Mutations in a nanobody designed against quinol monooxygenase YgiN

The target was quinol monooxygenase YgiN from Bacteroidota: MNTPLYVFAKFHCQADKVKEMKALLQEFITETLANEEGCITYTYLQSTEDETLFTSLEIWQNSEVEAAHWEMEHMKRLLAKLPEVADGDAEITKYTRA

The starting nanobody, numbered sequentially like the target, was: QVQLQESGGGLVQPGGSLRLSCAASGSTSSNSMMGWYRQTPGNQRELVATILNHGFKIYADSLKGRFTISRENAENTVYLQMNSLKPEDTAIYYCKYMDLRFNEDNPGYWGQGTQVTVSS

In silico complex, binder last:
């Protein structure tokens, strides 16, 4: 399937961990773009109204490369760190172009 | 060397509830991610919910709080409580286990799947 997949993962960080979350998210960005050819766009956005609220902005060439993303070694390492700075649960929303 | 056994699927009417369970055995680690995916014919498996070490949870947004994932600390067992079930929830539900320790040769492990059918 060659339909580009748009992905948004929304989550909060602990109130006193904003700096640490931003540093961790930069590692997610750098490693994903460096190691995953099927990744068209991968970044994180911070809410202008709630500094602890973040969303990913991801575009993948197709759903298969997005699925493979979850098993990359950098993802295993970084996901293991995420609970140290995150607060509450995350929600993932996926879209294709209208 | 991880084996997963899903249970709890079945036939239920719209509006009903089911609780899926998945027990992991073998060379398991407390530093792991366990979760549920579902698959309909002709489509790829899609994420339902996953739970990381220390209890951080990630949900597919479309489930809107109808589904809750939880994990039993001592038993490497993950549960999916499914409420307010709809016909579109009909799928094979697969448990997935992934060790989060560094290891490039350690892809995720999948269970055999348990069928959930929501039909009047």
């Amino acid at each position: 399937m060659n339909t580009p997949l748009y992905v948004f993962a929304k989550f909060h960080c602990q109130a006193d961990k904003v700096k640490e979350m931003k540093a961790l998210l930069q590692e997610f960005i750098t490693e994903t773009l460096a190691n995953e050819e099927g990744c068209i766009t991968y970044t994180y956005l911070q809410s202008t109204e709630d500094e602890t609220l973040f969303t990913s902005l991801e575009i993948w060439q197709n759903s298969e490369v997005e699925a493979a993303h979850w098993e990359m070694e950098h993802m295993k390492r970084l996901l293991a760190k995420l609970p140290e700075v995150a607060d509450g649960d995350a929600e993932i929303t996926k879209y294709t172009r209208a | 060397q991880v084996q997963l056994q899903e249970s709890g699927g079945g036939l239920v009417q719209p509006g009903g509830s089911l609780r899926l369970s998945c027990a992991a055995s073998g060379s398991t680690s407390s530093n792991s991610m366990m979760g549920w995916y579902r698959q309909t014919p002709g489509n790829q498996r899609e994420l339902v919910a996953t739970i990381l070490n220390h209890g951080f949870k990630i949900y597919a947004d479309s489930l809107k709080g109808r589904f809750t994932i939880s994990r039993e600390n001592a038993e490497n067992t993950v549960y999916l409580q499914m409420n307010s079930l709809k016909p579109e929830d009909t799928a094979i539900y697969y448990c997935k286990y992934m060790d989060l320790r560094f290891n490039e040769d350690n892809p995720g492990y999948w269970g055999q799947g348990t069928q959930v059918t929501v039909s009047s």

All structures and binding outcomes here were predicted, and none was checked by experiment.

The first mutant carried N103K and P107W in CDR3. N103 had hydrogen-bonded through its backbone to target E73, while P107 only grazed target E71 and K76. With these mutations, predicted binding was much poorer, so the starting design remained the reference. W107 packed against target E73, but K103 made no stable contact. The lost hydrogen bond may have outweighed the added packing.

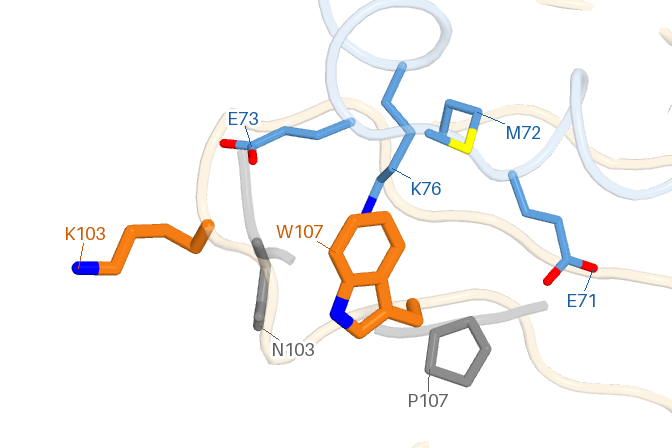
P107W and N103K near target E71, M72, E73 and K76, with old side chains gray, new ones orange and target residues blue. These views use one predicted model apiece and draw its polar contacts as dashes; the description keeps to bonds found in a majority of the models.

I58P in CDR2 came with K96A and P107L in CDR3. I58 had packed against target W70, A90 and I92, K96 had formed a salt bridge with target E71, and P107 had sat at the margin. Judged against the reference, the modelled hold was looser. The binder shifted, P58 met target W70 and L79, and neither A96 nor L107 found a lasting partner. Losing both the salt bridge and I58's strand contacts probably hurt.

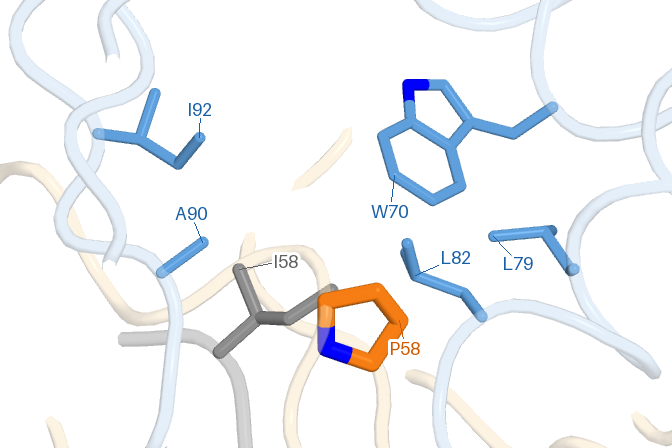
I58P with target W70, L79, L82, A90 and I92.

H54D and F56L in CDR2 were combined with D99K in CDR3. H54 had rested on target P83, F56 had lain across target L82, P83, A86, G88 and A90, and D99 had brushed target K76. As a result of the mutations, much predicted affinity was lost. No reliable complex emerged, leaving no contacts to interpret. A shorter side chain and a new charge may both have suited the nonpolar patch around target P83 poorly.

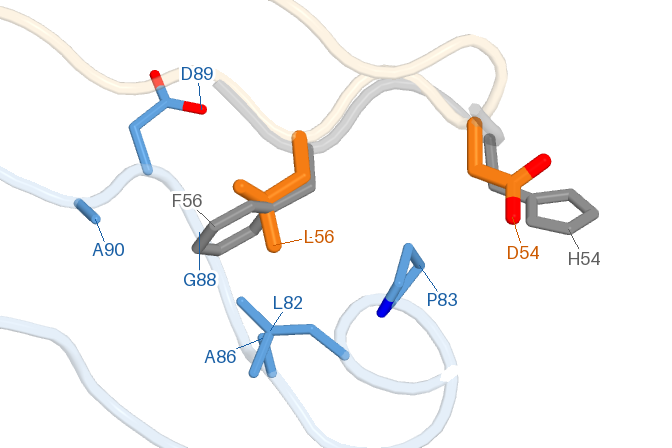
F56L and H54D with target L82, P83, A86, G88, D89 and A90.

Another mutant joined N31V in CDR1 to P107W and G108I. N31 had grazed target A80, P107 had grazed target E71 and K76, and G108's backbone had hydrogen-bonded to target E71. Computed binding rose, and this mutant became the reference. V31 stayed peripheral, but W107 packed against target E71, M72 and K76 and hydrogen-bonded to E73, while I108 packed against target E71. The larger CDR3 side chains probably covered this helix end better, though no mutation was isolated.

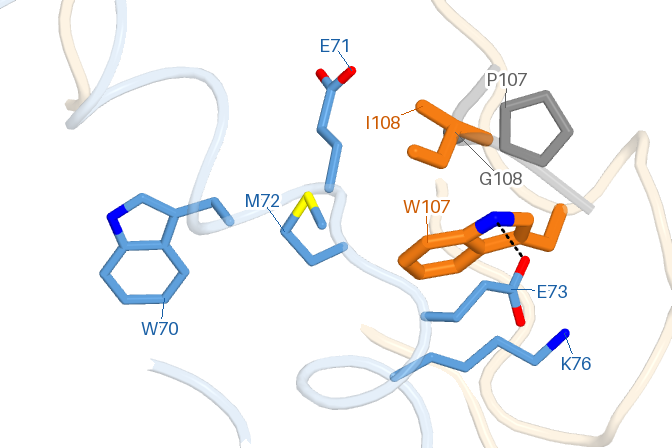
P107W and G108I with target W70, E71, M72, E73 and K76, the old binder overlaid on the new pose.

M34T in CDR1 was paired with L52V in CDR2. M34 had no regular target contact, and L52 had packed against target P83. The mutant was expected to bind more tightly than the reference, and replaced it. T34 stayed off the target and V52 still met target P83, while binder F56 regained target P83 and left D89. The smaller valine may have let F56 settle, but the contacts explained little.

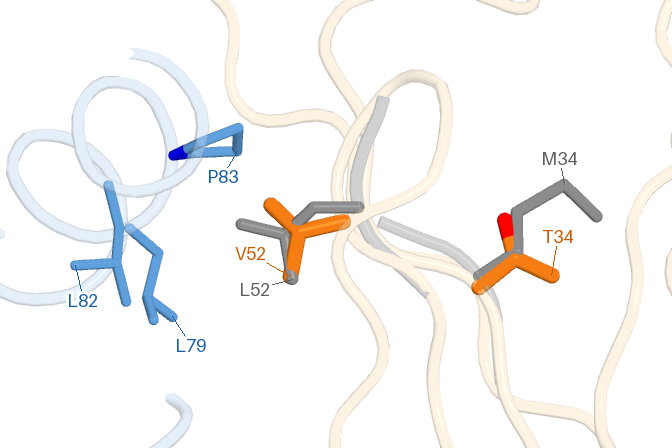
L52V and M34T with target L79, L82 and P83.

R101E and E104T changed CDR3 residues whose backbones had hydrogen-bonded to target K76. The pair did not appreciably move predicted binding and was not kept. E101 retained its bond, while T104 only skimmed target K76. A backbone bond needs no particular side chain, which may explain why the charge reversal was tolerated.

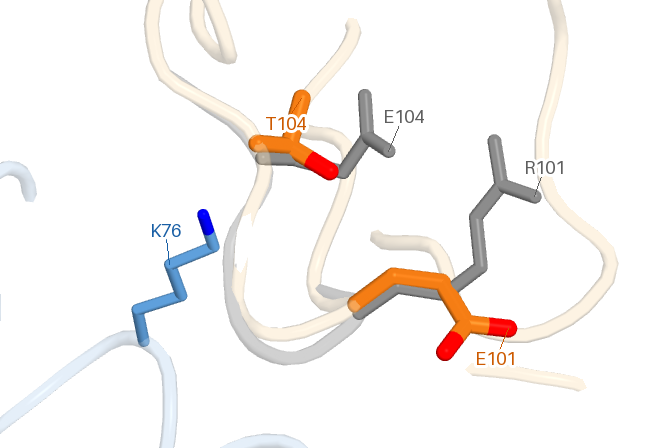
R101E and E104T with target K76.

F56I and I108T altered the ring covering the target's L82 to A90 patch and the side chain packed against target E71. With both made, binding was likely to be far poorer, and the reference stood. I56 reached only target L82, while T108 hydrogen-bonded to target E71 and K76. These polar contacts apparently could not replace the lost packing.

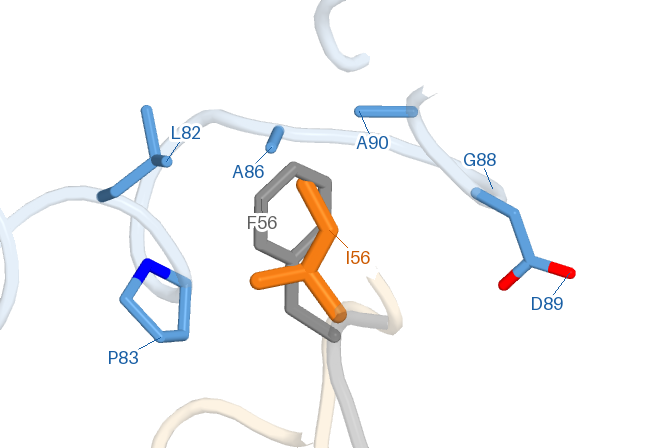
F56I with target L82, P83, A86, G88, D89 and A90.

V31I, F56M and W107G came together. V31 had grazed target A80, F56 had covered its patch, and W107 had engaged target E71, M72, E73 and K76. The predicted hold was neither firmer nor looser than that of the reference, which was retained. I31 stayed peripheral, and M56 still reached target L82, P83 and A86, suggesting that a long, flexible side chain could stand in for the ring. G107 lost contact, but binder M98 now packed against target E71 and K76, perhaps compensating.

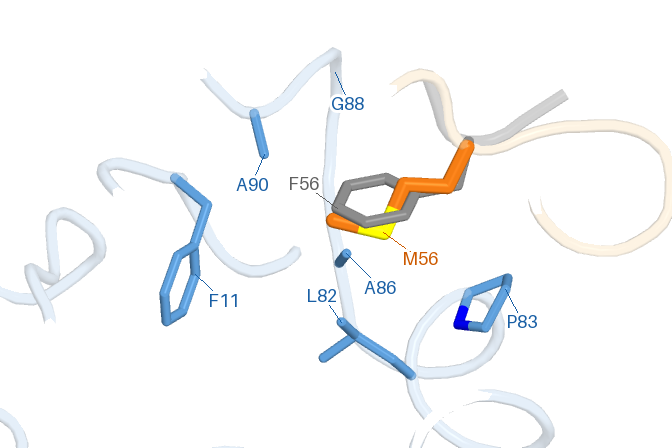
F56M with target F11, L82, P83, A86, G88 and A90.

F56A and I108R again replaced the residues on the target's L82 to A90 patch and E71. Computed affinity fell sharply as a result, and the mutant was dropped. Its placement was too uncertain to read. Alanine presumably left the patch uncovered, and arginine may have fitted poorly despite the acidic partner available.

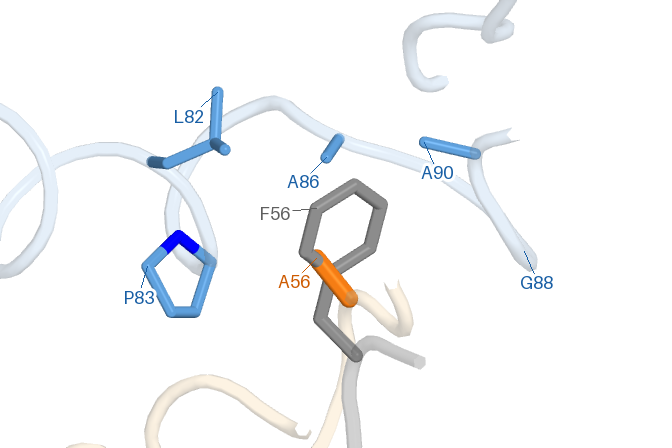
F56A with target L82, P83, A86, G88 and A90.

K57I and I58V lay in CDR2. K57 had packed against target D89 and shared a backbone hydrogen bond with target A90, and I58 had touched target W70, A90 and I92. Predicted binding dropped steeply, leaving the reference in place. I57 preserved its contacts, but V58 no longer reached target W70. Both the shorter reach and the loss of a positive charge beside target D89 could have contributed.

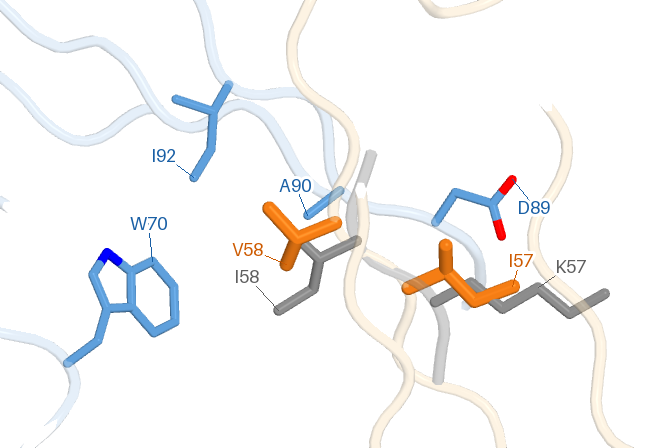
I58V and K57I with target W70, D89, A90 and I92.

M33A in CDR1 accompanied W107Y. M33 had packed against target W70 and L79, and W107 had spanned target E71, M72, E73 and K76. This mutant was expected to bind less tightly than the reference and was set aside. A33 lost contact, while Y107 packed against target K76 and hydrogen-bonded to the backbone of E71. Uncovering the hydrophobic helix face was a plausible cause.

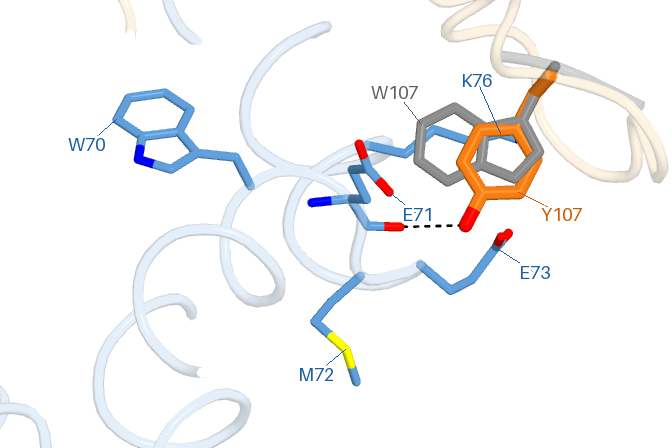
W107Y with target W70, E71, M72, E73 and K76.

N53G in CDR2 was combined with F102E in CDR3. N53 had hydrogen-bonded to the backbone of target A80 and packed against P83, whereas F102 had no consistent partner. The pair improved predicted binding and gave a new reference. G53 only grazed target P83, and E102 only grazed target K76 and R77, so contacts did not explain the gain. Glycine may have eased the CDR2 turn, or glutamate may have suited the basic surroundings.

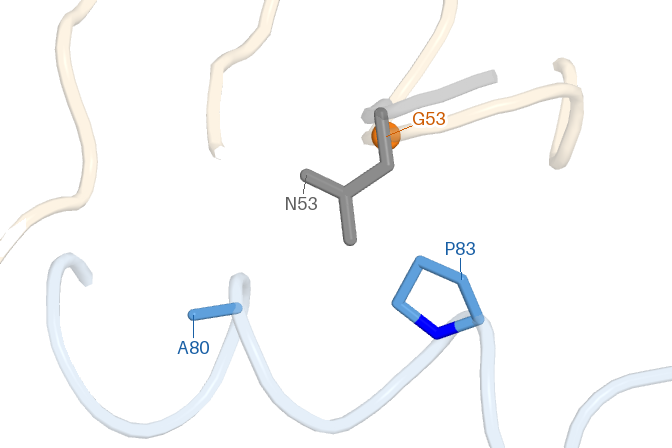
N53G with target A80 and P83.

E104S and W107Y changed a residue bonded through its backbone to target K76 and the ring lying on target E71, M72, E73 and K76. With both made, binding was likely to be comparable, and the reference was unchanged. S104 kept the backbone bond and added a side-chain bond to target K76. Y107 bonded to target E71's backbone and packed against E73 and K76. Tyrosine's acceptability here pointed toward M33A as the earlier liability, although the backgrounds differed.

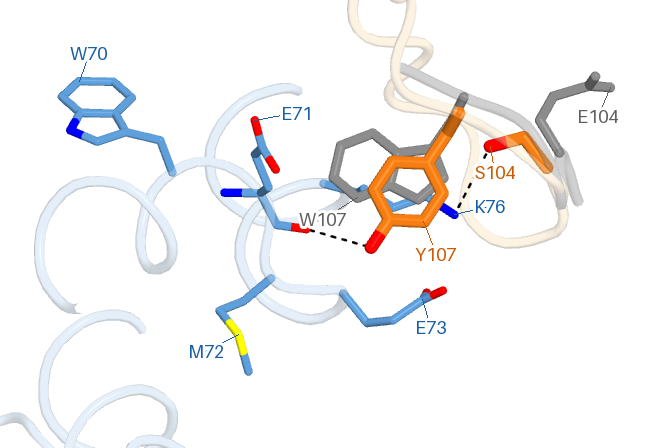
W107Y and E104S with target W70, E71, M72, E73 and K76.

R101L and E102S followed. R101's backbone had bonded to target K76, and E102 had lightly touched target K76 and R77. Judged against the reference, the modelled hold was about equal, and neither mutation was adopted. L101 lost contact, but S102's backbone took up a bond to target K76. The loop seemed adaptable, and the charge at 102 inessential.

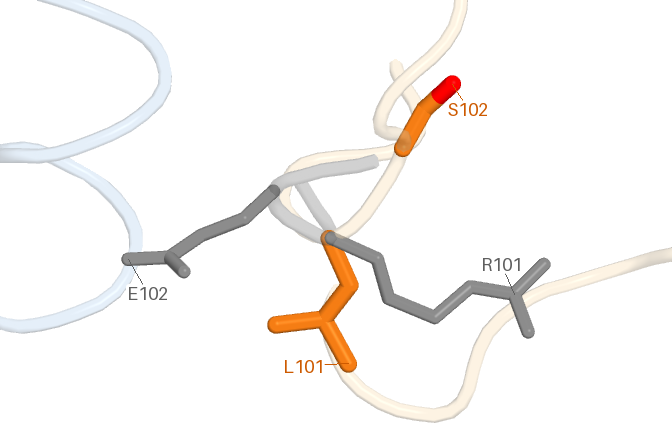
E102S and R101L, with the old binder overlaid on the new pose and no target residue near enough to draw.

K96E and I108S altered residues packed against target E71, with K96 also forming the salt bridge. A great deal of predicted affinity was lost, so the reference stayed. E96 put a negative charge beside target E71, S108 hydrogen-bonded to that residue, and binder W107 lost its bond to target E73. Repulsion probably compounded the reduced packing.

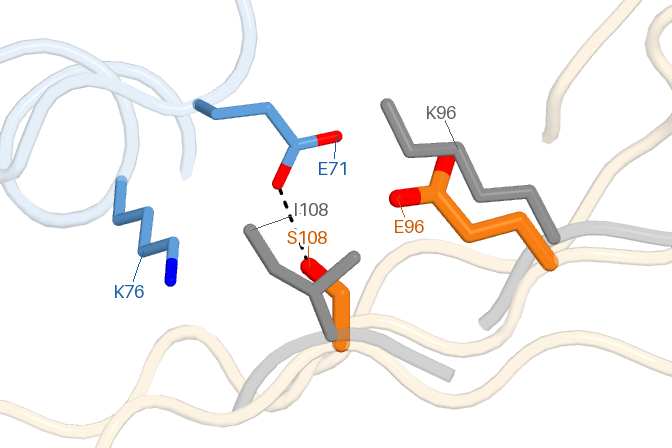
K96E and I108S with target E71 and K76.

I58R and W107L replaced the side chains on target W70, A90 and I92 and on target E71, M72, E73 and K76. Computed binding dropped heavily, and the mutant was discarded. No dependable binding arrangement was found. Since even glycine had been tolerated at 107 in another mutant, the charge in I58's hydrophobic site was the stronger suspect.

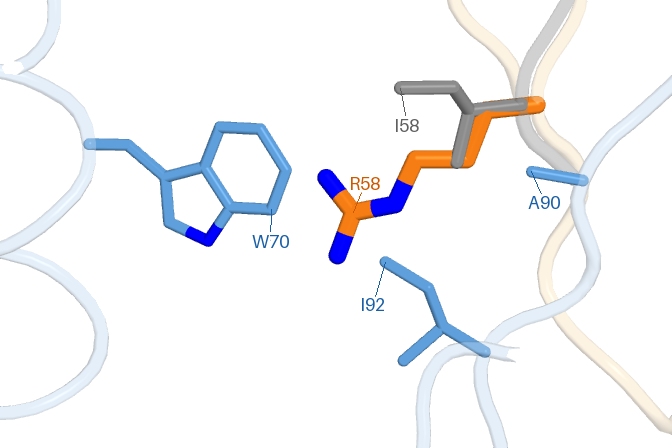
I58R with target W70, A90 and I92, the mutant overlaid on the earlier design's pose.

Y59E in CDR2 came with K96H and D99N. Y59 had packed against target D89 and shared backbone bonds with A90 and I92, K96 had salt-bridged target E71, and D99 had brushed target K76. The mutant was expected to bind less tightly than the reference and was not kept. E59 preserved the backbone bonds but brought like charge near target D89. H96 offered target E71 only a hydrogen bond, and N99 stayed marginal. Poorer charge pairing was the likely reason.

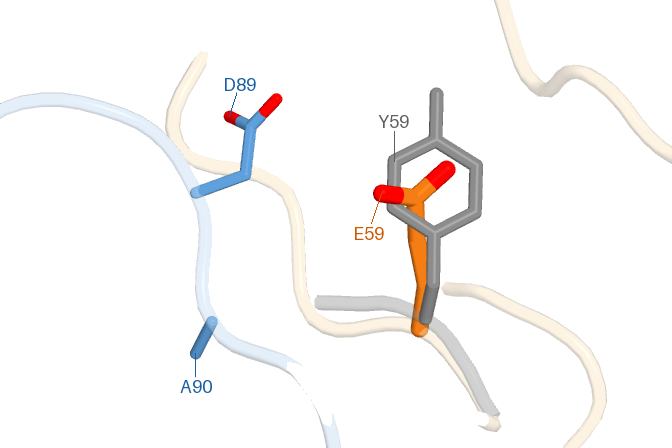
Y59E with target D89 and A90.

The best design carried N31V, M34T, L52V, N53G, F102E, P107W and G108I, and was predicted to bind far better than the start, with a confidently modelled interface. Its sequence was: QVQLQESGGGLVQPGGSLRLSCAASGSTSSVSMTGWYRQTPGNQRELVATIVGHGFKIYADSLKGRFTISRENAENTVYLQMNSLKPEDTAIYYCKYMDLRENEDNWIYWGQGTQVTVSS

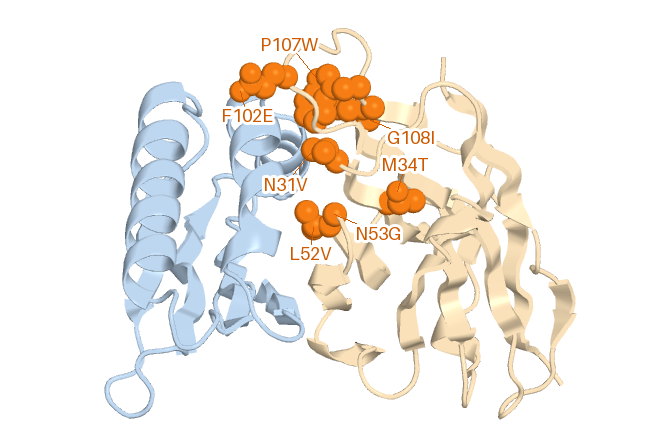
The final complex, with the target pale blue, the binder pale orange and side chains that differ from the start as orange spheres.

Overall, the predictions favored hydrophobic cover for the target's helix face and adjoining loop and strand: binder M33 on target W70, I58 between target W70, A90 and I92, and phenylalanine or possibly methionine at binder 56 on target L82, P83 and A86. Binder K57, Y59 and D61 supplied backbone pairing with target A90 and I92, and binder K64 formed salt bridges with target D89 and E91. Around target E71, the predictions favored binder K96 and I108, with an aromatic residue at 107 making contacts that appeared replaceable. Binder positions 101, 102 and 104 tolerated varied side chains.

The predictions disfavored mutants that shortened binder 33 or 58, put alanine, leucine or isoleucine at 56, placed proline or arginine at 58, made 108 polar or charged, removed the lysine at 57 or 96, or set acidic residues against target E71 or D89. Because every mutant combined mutations, these preferences for individual positions remained inferences.